User: How can a binder grip a largely helical surface where acidic side chains sit among histidines, prolines and arginines? The target is a PadR family transcriptional regulator from Actinomycetes, and the binder is a nanobody, numbered sequentially.

Target: MQFLILGLLLHGPLSAYELRKRFTAGISLFYAASLGGIQRALGVLEAQGRVTKEASAGPGRPKHLYAVTESGRAAWHDWMLSPITESDAEQIGLAKVYLLGSMPPEDRAEVVSLLRRRTAADLERLTALRAEIDATPIPERSRDVARFRRATLDYGIRAHELMVRWLDELESA

Starting nanobody: QLQLVESGGGLVQAGGSMRLSCAASRNTDDDSMGWHRQAPGKQRELVAKIYTTRIRYADSVKGRFTISRDNTKNTVYLQMNSLKVEDTAVYYCAAYSFDTPEYYWGQGTQVTVSS

A model of the two together, with the target as the first chain:
Amino acid sequence: MQFLILGLLLHGPLSAYELRKRFTAGISLFYAASLGGIQRALGVLEAQGRVTKEASAGPGRPKHLYAVTESGRAAWHDWMLSPITESDAEQIGLAKVYLLGSMPPEDRAEVVSLLRRRTAADLERLTALRAEIDATPIPERSRDVARFRRATLDYGIRAHELMVRWLDELESA
Amino acid sequence: QLQLVESGGGLVQAGGSMRLSCAASRNTDDDSMGWHRQAPGKQRELVAKIYTTRIRYADSVKGRFTISRDNTKNTVYLQMNSLKVEDTAVYYCAAYSFDTPEYYWGQGTQVTVSS
Repeated sequence: MQFLILGLLLHGPLSAYELRKRFTAGISLFYAASLGGIQRALGVLEAQGRVTKEASAGPGRPKHLYAVTESGRAAWHDWMLSPITESDAEQIGLAKVYLLGSMPPEDRAEVVSLLRRRTAADLERLTALRAEIDATPIPERSRDVARFRRATLDYGIRAHELMVRWLDELESA
Repeated sequence: QLQLVESGGGLVQAGGSMRLSCAASRNTDDDSMGWHRQAPGKQRELVAKIYTTRIRYADSVKGRFTISRDNTKNTVYLQMNSLKVEDTAVYYCAAYSFDTPEYYWGQGTQVTVSS
């Protein structure tokens, strides 16, 4: 969440409410975020010196605008160009693609290459797991349970195959 | 508004050295600063860039070219050693601003490497 927020702040200061609106506009399709979760992430980013909090100048109750610092922008840029080490690689990969337009055009291919490498490695691991499961005898009374559990693995393999194909299309576009 | 002014280009013999300079009209600490080049009949390509502590070179120039910056002067340098005829191009200073986002370009300086 923190790096996605830093990326959204690149184009100018936003309030926590305005950040939530950006999440609702499309990011929520692959990344769930509450206002409270965004406010907590902004607090961590401020403590790290990656955003600054400013009171709004408007009338009424003050609301805070958050601006990315030089340190926050550098941290976002380094994150974009880093391999995914988290277990939730699909969500992180989609977040990086969502922000890819903010990267210089010549750096975009490196980001996509890192995502493809991680996705391909995960696909290889899932394919090996399928082979191991298929070599394991299943008691007849457990066939229905095993069938539907194996179906979730098949979905995971198909999802990773789709993502590799999609990333290849991004590179050629 | 950002203005970039290149200097230091010219004619040099193969195997020689040359240093390009790029002066920026404002502080560029938050920008990705670099050099691109365009040879006759070819597309503009990245040569070298620097952002914070991260430096990237095109494969064709690694070990021969060095990018550096002096933030107190808002200036970026490209030291070019062991020059080859294929390094002949117009060299453009470039700044990428993440907030717009877009590139800002200098006017270019001609580098001609003769055999």

Advisor: It has to cover the nonpolar patches while accommodating the charges between them. All structures here are computed, so every effect on binding is a prediction rather than a measurement.

User: Should the D29→Y/Y51→G mutant be considered a downgrade from the start?

Advisor: Yes, a large predicted downgrade. Binder Y51 in CDR2 rests against target R73, A74 and H77, while D29 in CDR1 lies near the like-charged target E70. The mutant has no reliable placement, plausibly because losing the ring outweighs any relief from repulsion.

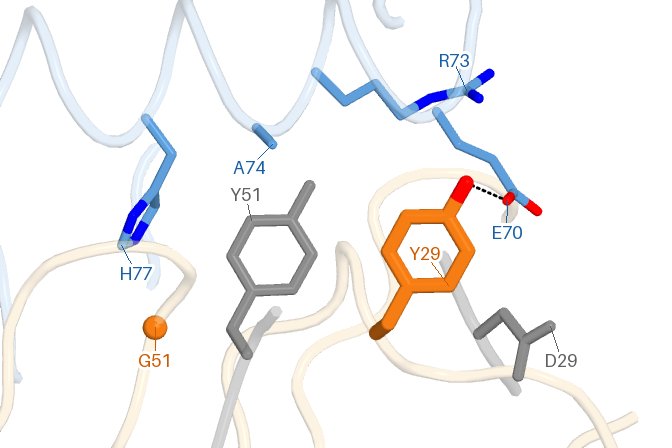
Y51→G/D29→Y near target E70, R73, A74 and H77, with old side chains gray, new ones orange and target residues blue. Dashes in these pictures mark polar contacts in a single prediction; the discussion ignores those that don't recur across predictions.

User: Would D30→S/P101→A make it bind any differently?

Advisor: Yes, more strongly in the prediction, making this the running best. Binder D30 forms a salt bridge with target R73 but sits beside the acidic E70. Serine hydrogen-bonds to that glutamate instead, and binder D99 takes over the bridge. In CDR3, alanine only grazes target H11, where proline rested. Removing repulsion may explain the gain, though the mutations come together.

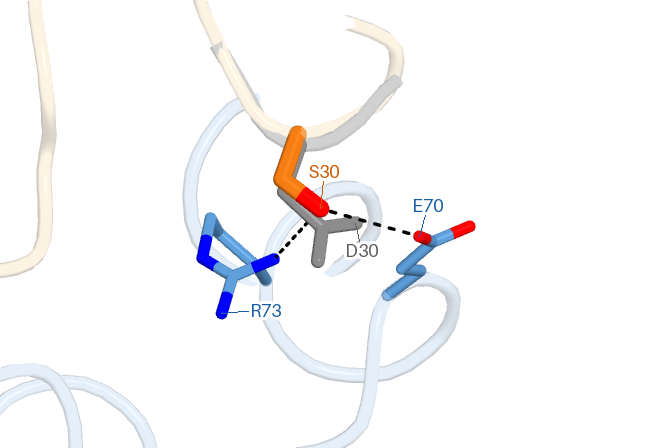
D30→S beside target E70 and R73.

User: Should I expect F98→Y/T100→S/Y103→E to leave binding intact, or change it?

Advisor: Expect a change for the worse. In CDR3, Y98 loses phenylalanine's contact with target H77, and S100 merely brushes target H11. E103 replaces a hydrogen bond to target E106 with a like-charge encounter, a likely cost. The binder's S30 hydrogen bond also disappears.

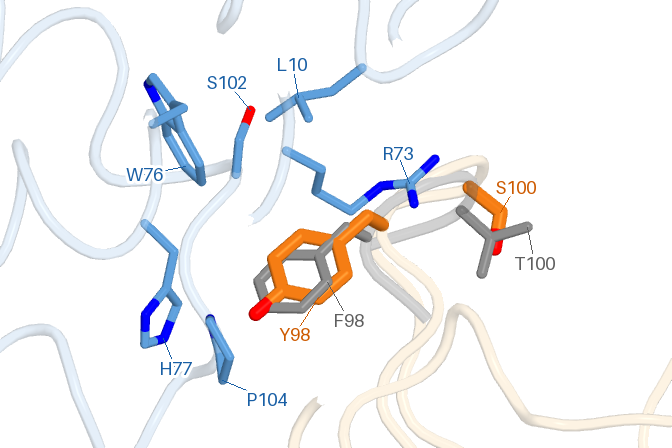
F98→Y/T100→S among target R73, W76, H77 and P104.

User: How does Y96→I/Y103→M stack up against the running best?

Advisor: Far behind on predicted binding, with no dependable pose. Binder Y96 hydrogen-bonds to the backbone of target S102 and M103, while Y103 lies along target P104, P105 and E106. Neither replacement offers a ring or hydroxyl for those jobs.

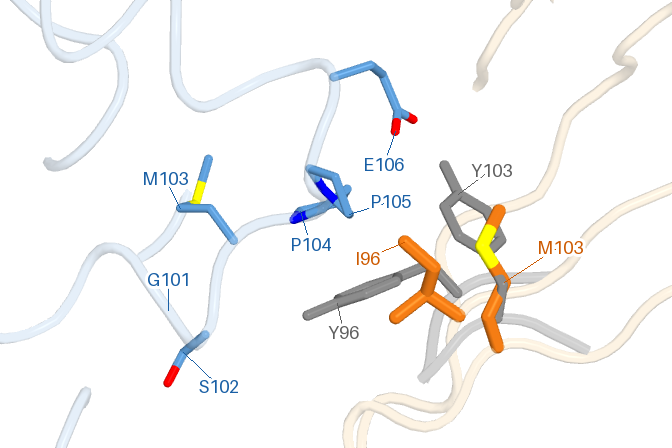
Y96→I/Y103→M laid onto the earlier pose, beside target G101 through E106.

User: Is K49→Y/F98→I a downgrade?

Advisor: Yes, a severe one as modelled. Binder K49 pairs with target E106 and D107, and F98 nestles among target R73, W76, H77 and P104. The mutant cannot be placed with confidence, and the lost charge, the lost ring or both could be responsible.

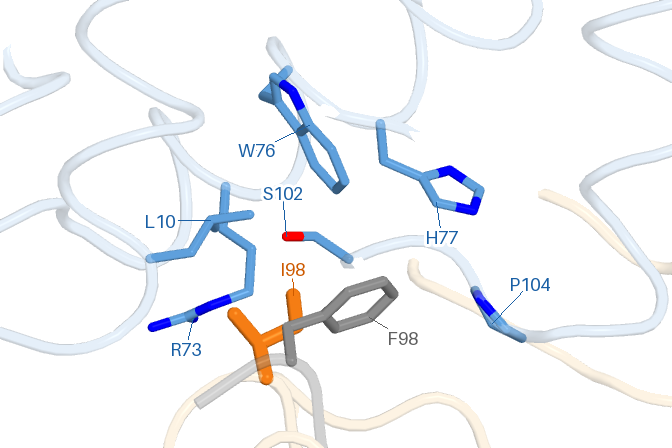
F98→I laid onto the earlier pose, among target R73, W76, H77 and P104.

User: Would S30→D/R54→T/R56→K bind any differently?

Advisor: Yes, it is predicted to bind more weakly. D30 regains the bridge to target R73 but again faces E70. In CDR2, T54 gives up arginine's salt bridge to target D78 and its contact with L81. K56 still pairs with target D107 and adds E110, though the bond to the target E106 backbone goes.

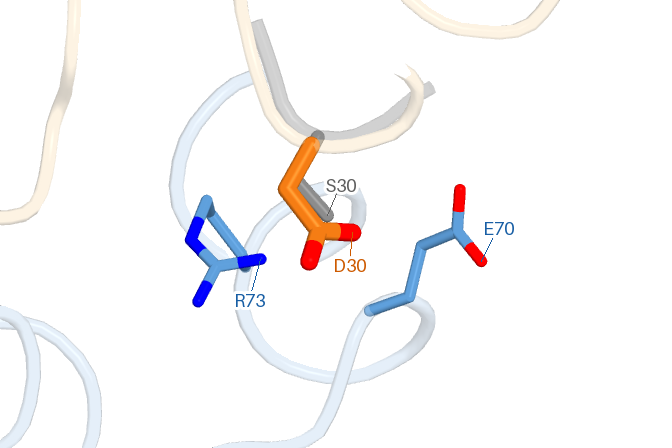
S30→D beside target E70 and R73.

User: Does S30→D/Y96→M/Y103→T leave binding intact?

Advisor: No, predicted binding changes greatly for the worse, and no trustworthy pose emerges. The mutant replaces the serine bonded to target E70 and both tyrosines covering target S102 through E106, again suggesting that this stretch favors rings.

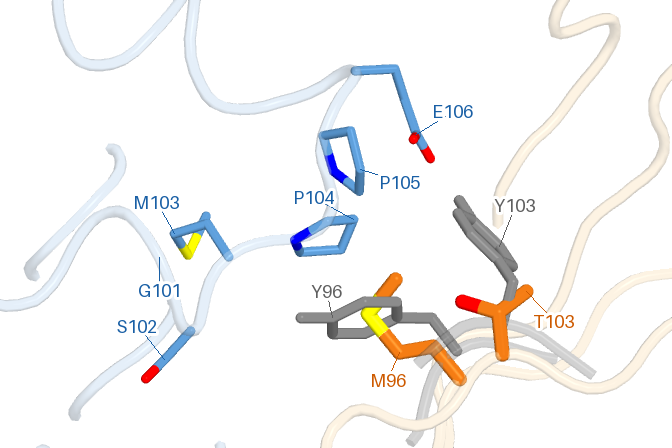
Y96→M/Y103→T laid onto the earlier pose, along target G101 through E106.

User: Where does Y51→R/R56→K/Y103→K stand against the running best?

Advisor: Far behind in the prediction. It removes the rings lying against target H77 and P105, along with the arginine bonded to the target E106 backbone. R51 might also repel target R73, but the pose is too uncertain to tell.

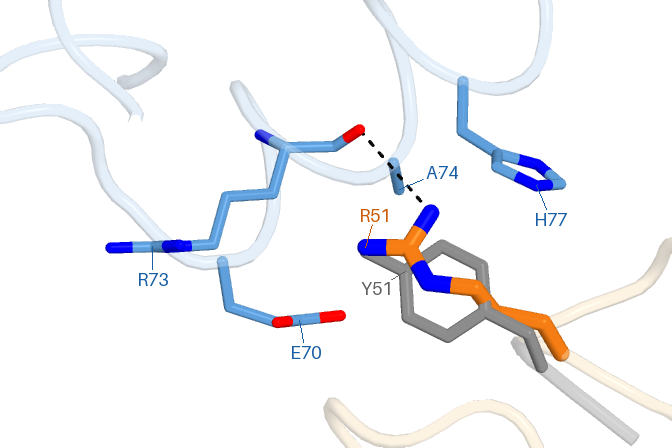
Y51→R near target E70, R73, A74 and H77.

User: Should S30→T/R54→T count as a downgrade?

Advisor: Yes, a large computed downgrade. T30 touches target E70 without serine's hydrogen bond. T54 hydrogen-bonds to target D78 but loses the salt bridge and the reach to target L81. These modest changes do not fully explain so large a drop.

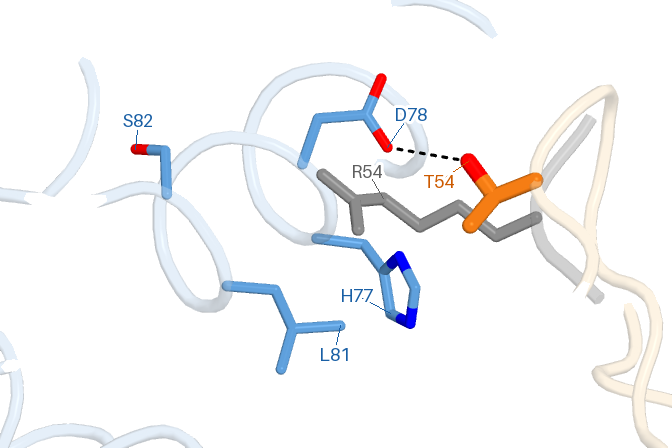
R54→T near target H77, D78, L81 and S82.

User: Would S30→D/T100→N alter binding?

Advisor: Yes, it is expected to weaken it. N100 only skims target H11, where threonine had no lasting contact. D30 trades the hydrogen bond to target E70 for like-charge proximity, which its bridge to target R73 apparently fails to repay.

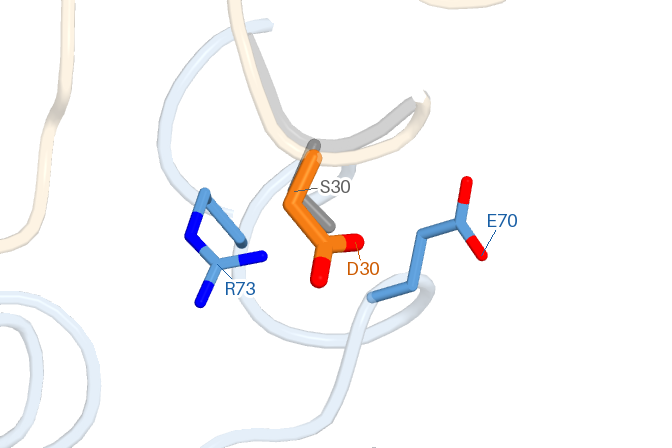
S30→D with target E70 and R73.

User: Should I expect Y96→W/Y103→F to preserve binding, or change it?

Advisor: Expect a change for the better, and this becomes the running best. W96 keeps the backbone bond to target S102, loses the one to M103 and extends onto P105. F103 retains only target P105, while binder L46 now meets target E106. Binder R56 gains a bridge to target E110 as D99 loses its own to target R73. The broader indole may drive the gain, but it is not tested alone.

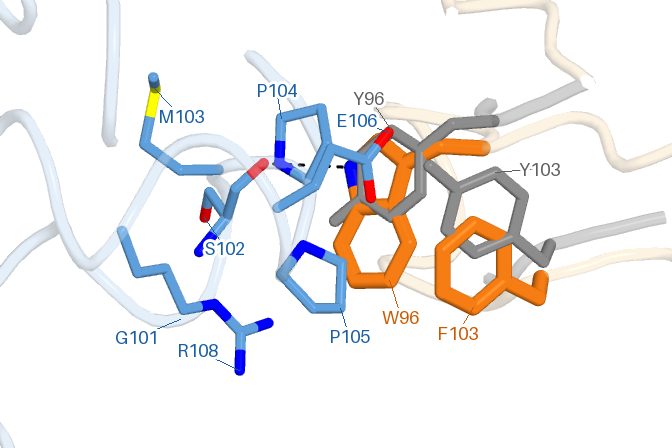
Y96→W/Y103→F along target G101 through E106 and R108.

User: How does Y51→L/T52→R/R56→S compare with that?

Advisor: Far behind, as modelled. L51 keeps target H77 but loses R73 and A74, and S56 abandons the bridges to target D107 and E110. R52 pairs with target E70, where threonine only grazed target A74, but this seems insufficient compensation.

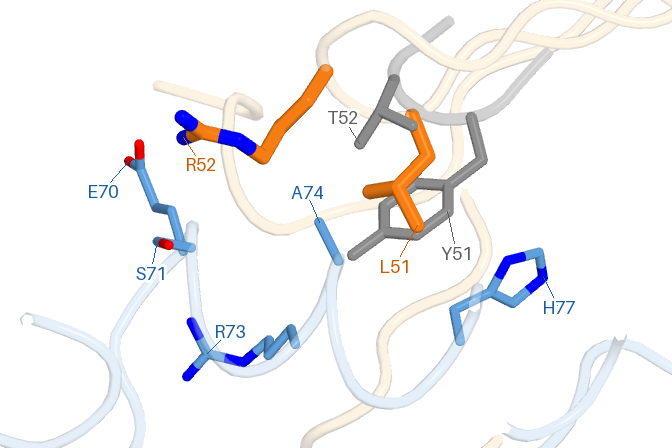
Y51→L/T52→R near target E70, S71, R73, A74 and H77.

User: Is R54→Y/T100→L a step down?

Advisor: No, essentially a lateral move in the prediction, and it is not carried forward. Y54 loses the bridge to target D78 but lies against H77 and L81, so ring contact may substitute for charge pairing. L100, like threonine, hardly reaches target H11.

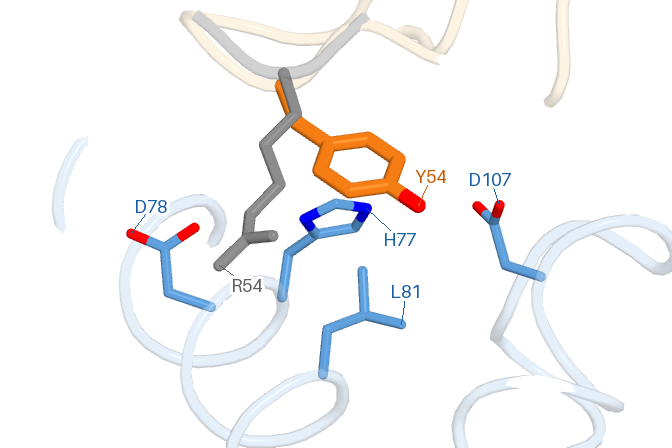
R54→Y near target H77, D78, L81 and D107.

User: Would Y51→R/W96→G/F98→Y bind any differently from the running best?

Advisor: Yes, far more weakly in the prediction, with no credible placement on the target. Binder Y51 and F98 both lie against target R73 and H77, while binder W96 spans target S102 through P105. Glycine has no side chain to cover that stretch, and arginine may repel target R73, though no single mutation can be blamed.

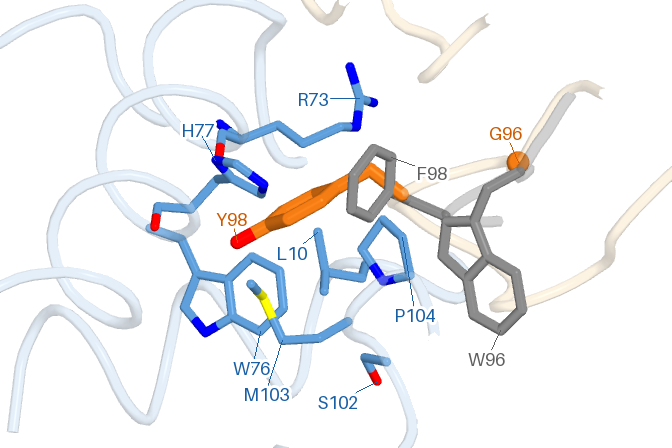
F98→Y/W96→G laid onto the earlier pose, among target R73, W76, H77, S102, M103 and P104.

User: Should I expect S30→G/R56→A to leave binding intact, or change it?

Advisor: Predicted binding is essentially unchanged, and the running best stays. G30 loses the hydrogen bond to target E70, and A56 loses the bridges to target D107 and E110. Those contacts appear dispensable, so serine's advantage over aspartate may lie mostly in being small and uncharged.

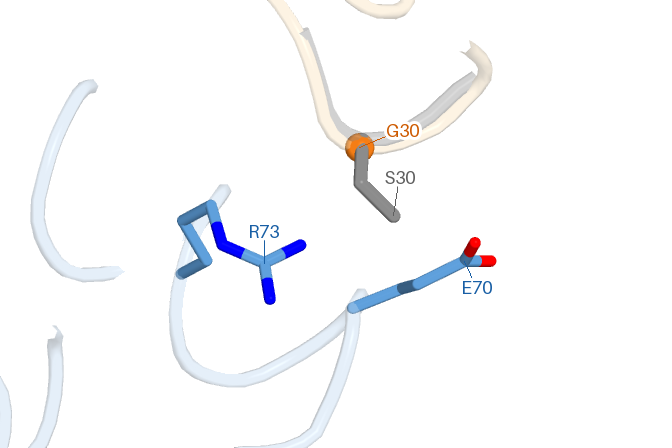
S30→G beside target E70 and R73.

User: How does S30→W/R56→H stack up against the running best?

Advisor: Far behind on computed binding. W30 still hydrogen-bonds to target E70 and also presses against it, while H56 loses the same bridges as alanine does. The contacts do not explain the drop, though tryptophan's bulk is a possible cause.

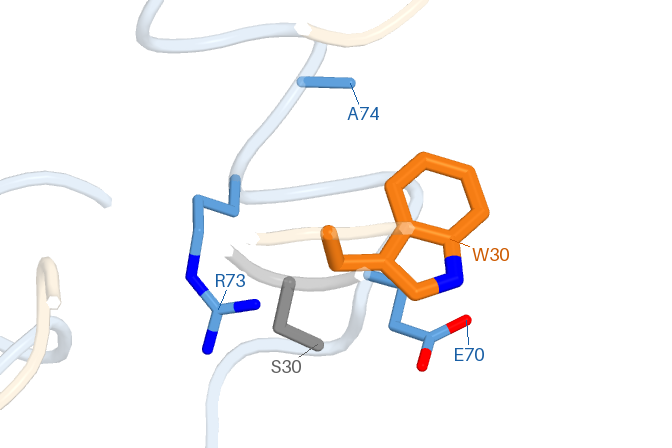
S30→W beside target E70, R73 and A74.

User: Should D29→I/D99→S/F103→Y be considered a downgrade?

Advisor: No, a predicted upgrade, making it the running best. Y103 recovers its contact and hydrogen bond with target E106, although binder L46 lets go of that residue. I29 still grazes target E70, and S99 keeps its backbone bond to target H11. Both the restored hydroxyl and the removal of two negative charges near an acidic surface may help.

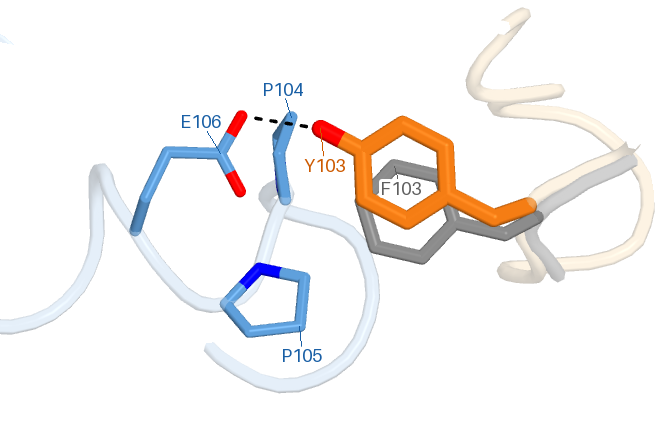
F103→Y beside target P104, P105 and E106.

User: Would A101→F/Y103→R bind any differently?

Advisor: Yes, more weakly as modelled. F101 reaches target L10, H11 and S102, where alanine made little contact, but binder S99 loses its backbone bond to H11. R103 forms a salt bridge with target E106 yet leaves P105, suggesting that charge alone does not replace the ring.

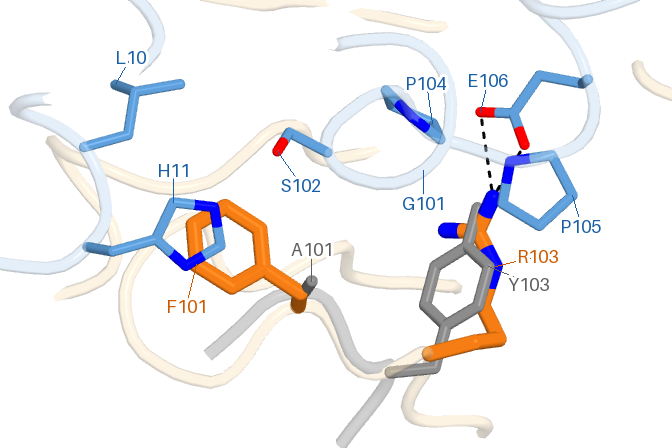
A101→F/Y103→R near target L10, H11, S102, P105 and E106.

User: Which design is best overall?

Advisor: The one carrying D29→I/D30→S/Y96→W/D99→S/P101→A, which has a confidently modelled interface and is predicted to bind far better than the start.

Final nanobody: QLQLVESGGGLVQAGGSMRLSCAASRNTISDSMGWHRQAPGKQRELVAKIYTTRIRYADSVKGRFTISRDNTKNTVYLQMNSLKVEDTAVYYCAAWSFSTAEYYWGQGTQVTVSS

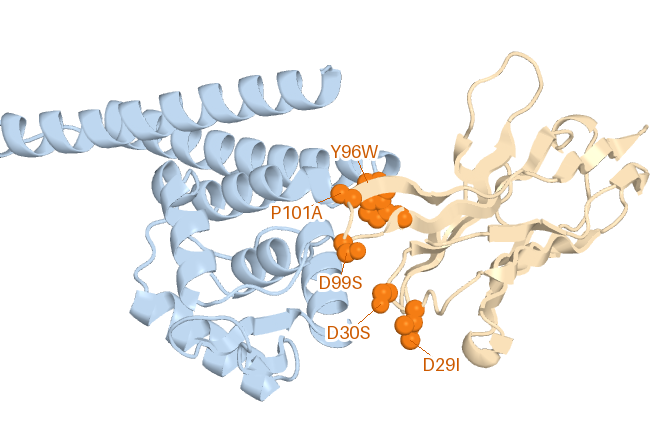
The whole final complex, with the target pale blue, the binder pale orange and side chains that differ from the start as orange spheres.

User: What does this target want from a binder?

Advisor: The predictions favor a set of aromatic side chains. Binder Y51 and F98 cover the target helix around R73 and H77, while binder W96 and Y103 cover target S102 through E106, each combining a flat surface with a hydrogen bond. Since every mutant changes several positions, these individual roles are inferences.

Around the rings, the predictions favor binder K49 facing target E106 and D107, and a long side chain at binder position 54, arginine or tyrosine, that reaches target L81. Binder position 30 fares best small and neutral, as serine or glycine, while R56 appears replaceable by alanine. The predictions disfavor acids facing target E70 or E106, threonine at binder position 54, and giving up the central rings, even for a new salt bridge.